Q: The target is acyl carrier protein, with this sequence: MAVNKEDVLAQVIRSIKELSYHHIGDKLNVEDPSKLTINDDLWFDELDRIELIMELEEHYEIEIDDEKVEAAVTVGDVVNLVEKLVNELG

The starting minibinder is: MPGFSKKEKLRIIRHLMKGLYKHISKEEYKELRRERKRKAREAFERGEDPLDGALMAIIERMNALPEDQLEDILERNKNNPLVMRFLREYLN

A: Every structure and outcome here is predicted by computation, and none is measured.

Q: The first mutant is R36Y/P81E. Binder Arg36, in helix 2, forms a salt bridge with target Glu51, while Pro81, in helix 5, has no steady contact. What happens?

A: The predicted effect is strongly positive, and this becomes the baseline. Tyr36 hydrogen-bonds to target Glu51 and packs against it and Leu47; Glu81 makes no lasting contact. Tyrosine probably suits this spot by covering a hydrophobic side chain while still serving the acid, though neither replacement is tested alone.

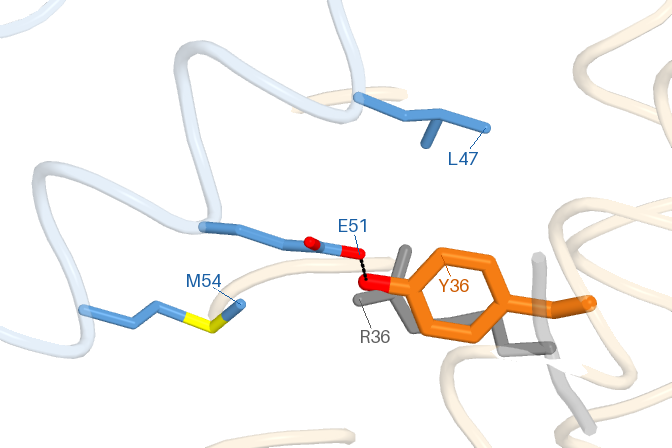
R36Y beside target Leu47, Glu51 and Met54, with the old side chain gray, the new one orange and target residues blue. Throughout, dashed lines are the polar contacts of just the one model drawn; the description keeps to bonds found in a majority of the models.

Q: Next is R33H/K37H, in helix 2. Arg33 rests against target Glu51, and Lys37 pairs with target Asp48 and Glu51.

A: The predicted effect is negative. His33 still meets Glu51, but His37 lies against target Leu47 without the salt bridges. Short, mostly neutral histidine likely serves this acidic patch less well.

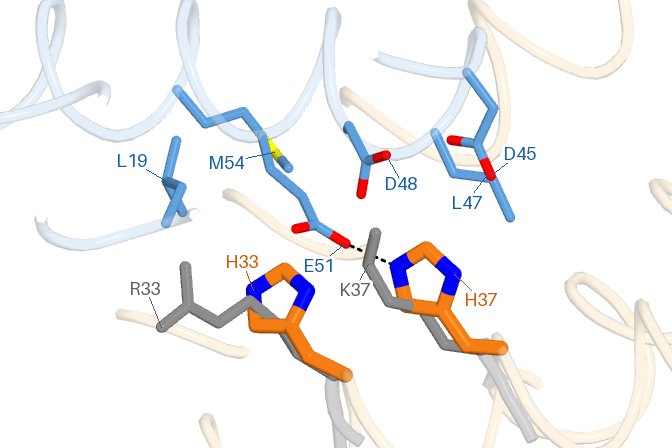
R33H and K37H near target Leu47, Asp48 and Glu51.

Q: What about R14Q/L51W/A54L? Arg14, in helix 1, lies against target Ile50 and Met54, salt-bridges to Glu57 and Asp66, and hydrogen-bonds to the Ile64 backbone. Binder Leu51 and Ala54, in helix 3, touch target Leu47.

A: The effect is predicted to be strongly negative, and no reliable complex emerges. Glutamine lacks arginine's charge and reach, and the larger helix 3 residues may crowd Leu47.

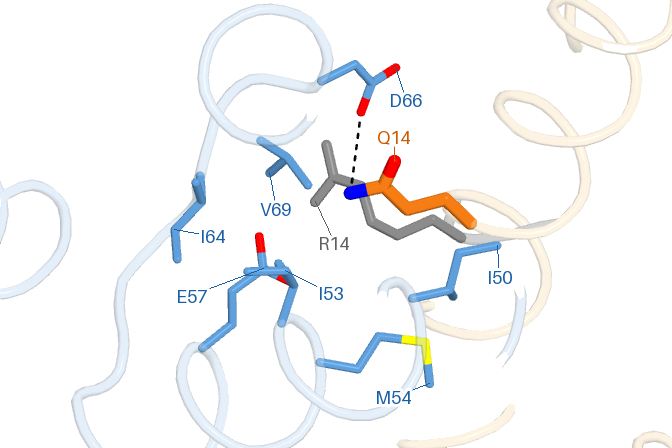
R14Q among target Ile50, Met54, Glu57, Ile64 and Asp66.

Q: In E31R/Y36M/E81P, only Tyr36 has steady contacts to begin with, at target Leu47 and Glu51.

A: Here the predicted effect is negative. Met36 only grazes Leu47 and cannot supply tyrosine's hydrogen bond, which plausibly explains the decline. Arg31 and Pro81 have no steady partners.

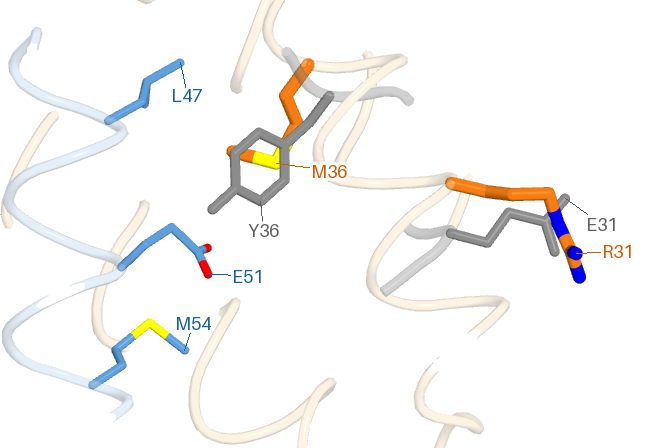
Y36M and E31R, with target Leu47, Glu51 and Met54.

Q: A40I/A54L enlarges two binder alanines. Ala40, in helix 2, brushes target Leu47, and Ala54 packs against it.

A: This has a negative predicted effect. Ile40 reaches Leu47, but Leu54 and binder Ile13 lose touch with it. The space around Leu47 may be too tight for extra bulk.

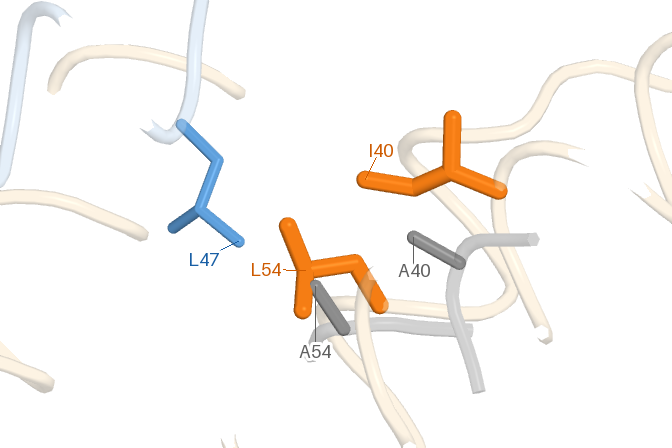
A40I and A54L around target Leu47.

Q: And L10G/A40L/L51M? Leu10, in helix 1, sits against target Glu46 and Ile50; Ala40 skims target Leu47, and Leu51 rests on it.

A: The predicted effect is strongly negative. Leu40 meets Leu47, but Met51 shifts to Glu46 and Gly10 hardly reaches Ile50. Glycine removes hydrophobic cover and may also loosen the helix.

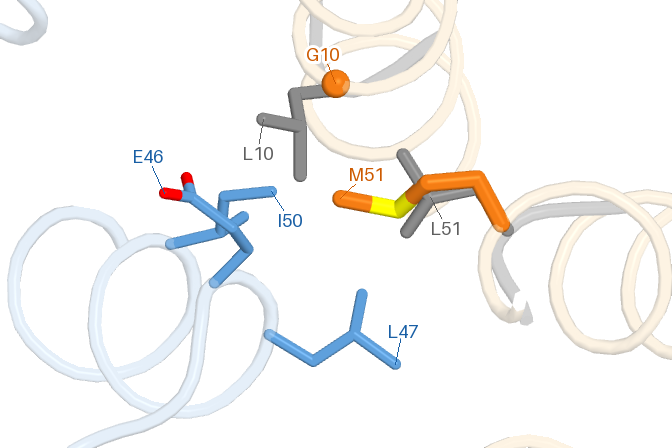
L51M and L10G near target Glu46, Leu47 and Ile50.

Q: Then comes L10A/K18E/R33K. Leu10 covers target Glu46 and Ile50, and Arg33 touches Glu51. Lys18, in helix 1, lies along target Met54 and salt-bridges to Glu57 and Glu63.

A: A strongly negative effect is predicted, with no dependable binding pose. Glu18 would face acids that likely repel it, and alanine offers less packing than leucine.

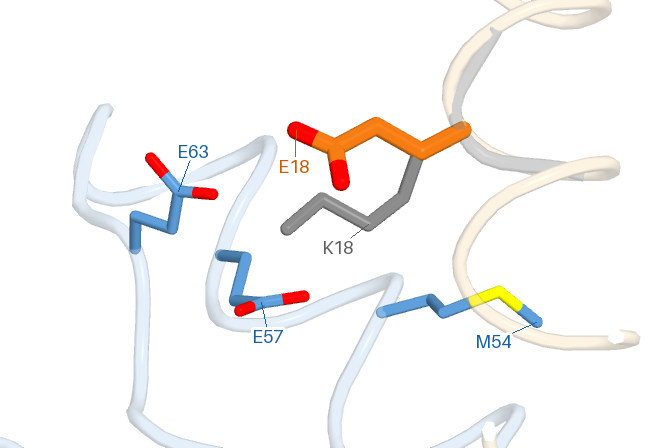
K18E laid onto the baseline's pose, near target Met54, Glu57 and Glu63.

Q: How does K7R/R14I/L51A fare? Lys7, in helix 1, touches target Glu70, Arg14 links Glu57, Asp66 and the Ile64 backbone, and Leu51 meets Leu47.

A: Its predicted effect is strongly negative, and the binder's placement is uncertain. Isoleucine cannot make arginine's polar links, and Ala51 probably leaves Leu47 less covered.

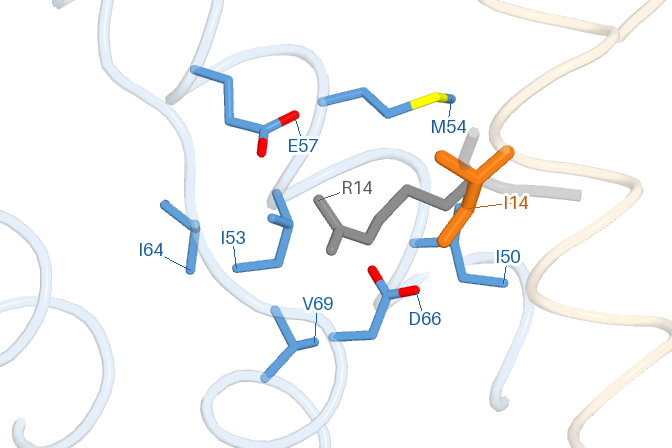
R14I among target Ile50, Met54, Glu57, Ile64 and Asp66.

Q: R14I/Y36K changes Arg14, with those same links, and Tyr36, which contacts target Leu47 and Glu51.

A: The predicted effect is again strongly negative, without a trustworthy pose. Both positions lose a side chain that packs and hydrogen-bonds, so either could be responsible.

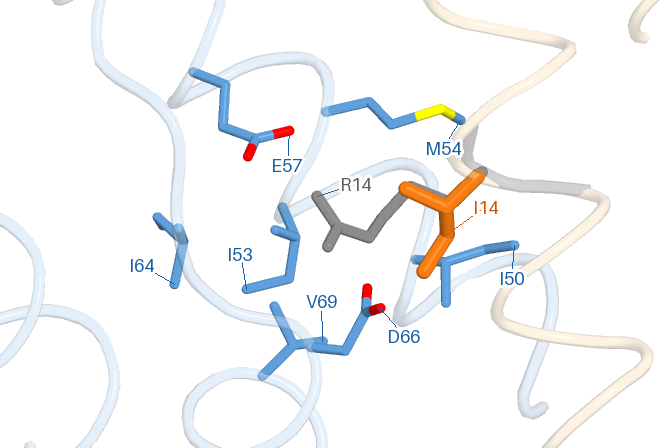
R14I laid onto the baseline's pose, near target Met54, Glu57, Ile64 and Asp66.

Q: What of L10V/H15K/K37I? Leu10 touches target Glu46 and Ile50, His15 in helix 1 hydrogen-bonds to Asp66, and Lys37 pairs with Asp48 and Glu51.

A: The effect comes out strongly negative in the prediction. Val10 keeps only Ile50, Lys15 turns to target Glu63, and Ile37 just brushes target Tyr21. Lys15's new salt bridge apparently cannot offset the lost packing and charge pairing.

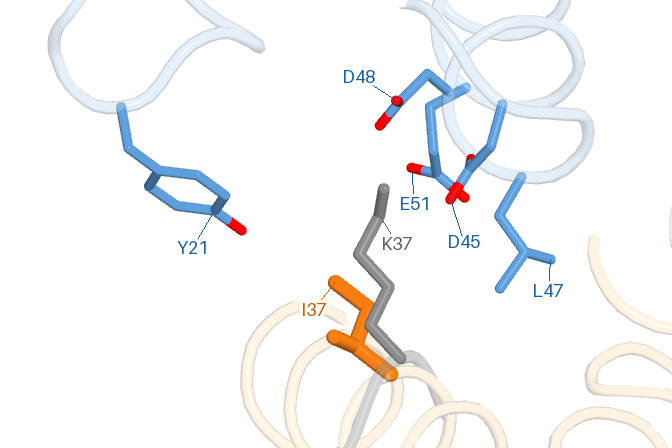
K37I near target Tyr21, Asp48 and Glu51.

Q: Next is R11E/R14Q, in helix 1. Arg11 lies against target Asp66 and salt-bridges to Glu70, while Arg14 pairs with Glu57 and Asp66.

A: The predicted effect is strongly negative, and no convincing complex forms. Removing positive charge and adding an acid probably turns attraction into repulsion.

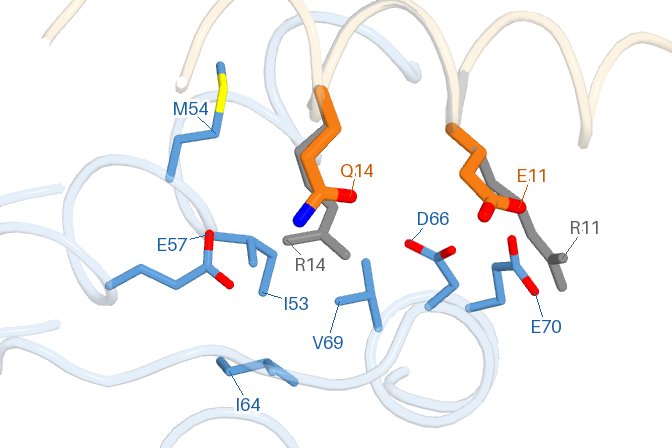
R14Q and R11E laid onto the baseline's pose, near target Glu57, Asp66 and Glu70.

Q: And K7Q/R14L/Y21H? Lys7 touches target Glu70, Arg14 spans Ile50 and Met54 to the nearby acids, and binder Tyr21, in helix 1, rests on target Glu58.

A: This too has a strongly negative predicted effect. Gln7 hydrogen-bonds to Glu70, but His21 scarcely reaches Glu58 and Leu14 keeps only Met54. Hydrophobic contact alone seems insufficient at position 14.

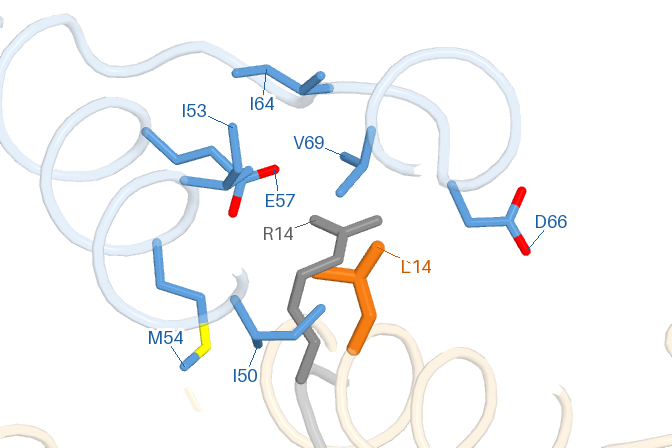
R14L near target Ile50, Met54, Glu57 and Asp66.

Q: In R11E/I13V, Arg11 starts out engaging target Asp66 and Glu70, and Ile13, in helix 1, packs against Leu47 and Ile50.

A: The prediction is a strongly negative effect. Glu11 sits close to Asp66, where like charges presumably repel, and the shorter Val13 loses Leu47.

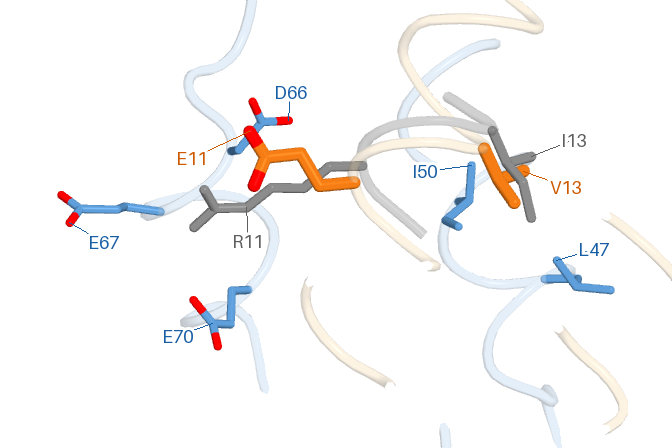
R11E and I13V near target Leu47, Ile50, Asp66 and Glu70.

Q: What does K7E/R14Y do? Lys7 touches target Glu70; Arg14 contacts Ile50, Met54, Glu57, Asp66 and the Ile64 backbone.

A: The predicted effect is strongly negative. Yet Tyr14 packs broadly, reaching target Ile53 and Val69 too, and hydrogen-bonds to Glu57 and the Ile64 backbone. Glu7 hardly touches Glu70, so repulsion there may be the cost, as may arginine's lost salt bridges.

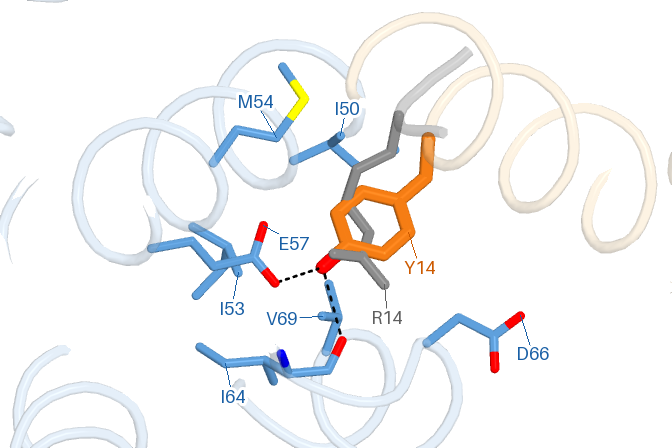
R14Y among target Ile50, Ile53, Met54, Glu57, Ile64 and Val69.

Q: Now P2E/R14Y/Y29R. Pro2, in a loop, has no steady contact, Arg14 has those same partners, and Tyr29, in helix 2, grazes target Met54.

A: The predicted effect is positive, making this the new baseline. Tyr14 lies against target Ile50, Ile53, Met54, Glu57 and Val69, with the same hydrogen bonds as in K7E/R14Y. Arg29 salt-bridges to target Glu58, binder Tyr21 moves to Glu51 and Met54, and Glu2 has no stable partner. Tyrosine thus appears workable at 14, which casts suspicion on K7E, although Arg29 could account for this gain.

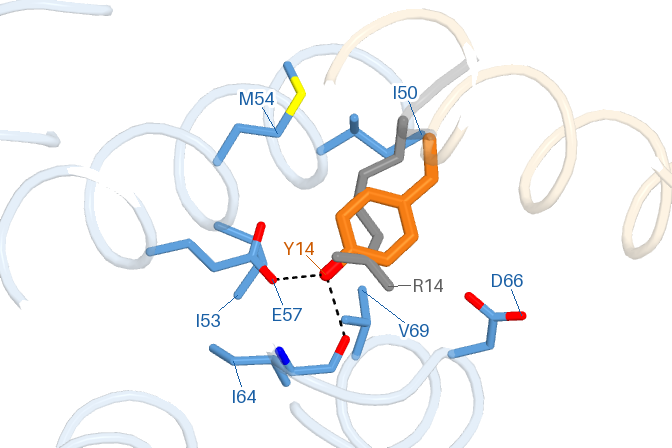
R14Y with target Ile50, Ile53, Met54, Glu57, Ile64 and Val69.

Q: What about I13M/R33Q? Ile13 touches target Leu47 and Ile50. Arg33 now packs against target Leu19 and Glu51, hydrogen-bonds to the Leu19 backbone and pairs with Asp48.

A: A strongly negative effect is predicted. Met13 keeps Leu47 but loses Ile50, and Gln33 only skims Asp48 and Glu51. Arginine's length and charge likely matter here, though Met13 may share the blame.

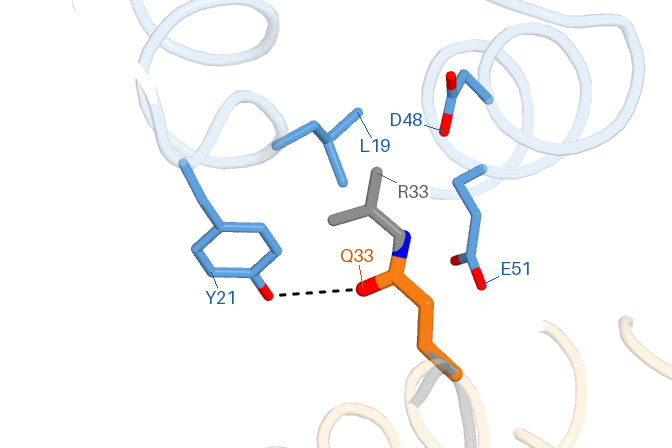
R33Q near target Leu19, Asp48 and Glu51.

Q: Which design ranks best overall?

A: The one carrying R36Y/P81E and P2E/R14Y/Y29R, whose confidently modelled interface ranks far above the start: MEGFSKKEKLRIIYHLMKGLYKHISKEERKELRREYKRKAREAFERGEDPLDGALMAIIERMNALPEDQLEDILERNKNNELVMRFLREYLN

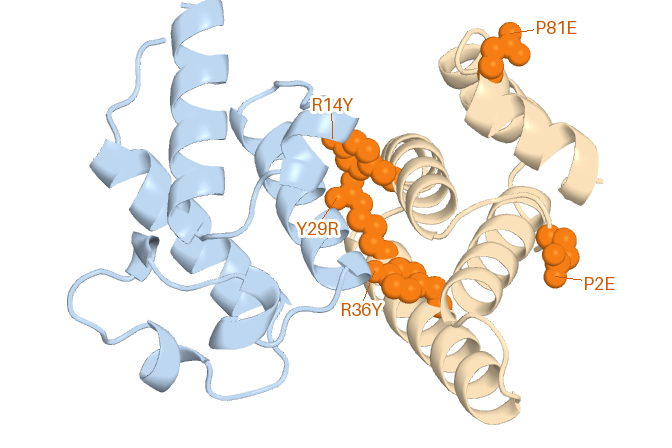
The final complex, with the target pale blue, the binder pale orange and side chains that differ from the start as orange spheres.

Q: What does this target want from a binder?

A: The predictions favor covering its hydrophobic strip while pairing with the surrounding acids. Binder Leu10, Ile13, Met17, Leu51 and a small Ala54 supply packing along target Glu46, Leu47, Ile50 and Met54. Positions 14 and 36 suit side chains that both pack and donate hydrogen bonds, with tyrosine at each in the best design.

Around them, the predictions favor long, positive side chains: binder Lys7 and Arg11 toward target Glu70 and Asp66, Lys18 toward Glu57, Arg29 toward Glu58, and Arg33 and Lys37 toward Asp48. They disfavor acids at binder positions 7, 11 and 18, glutamine or aliphatic residues at 14, smaller residues at 10, and extra bulk at 40 and 54. Because every mutant combines replacements, these single-position preferences remain inferences.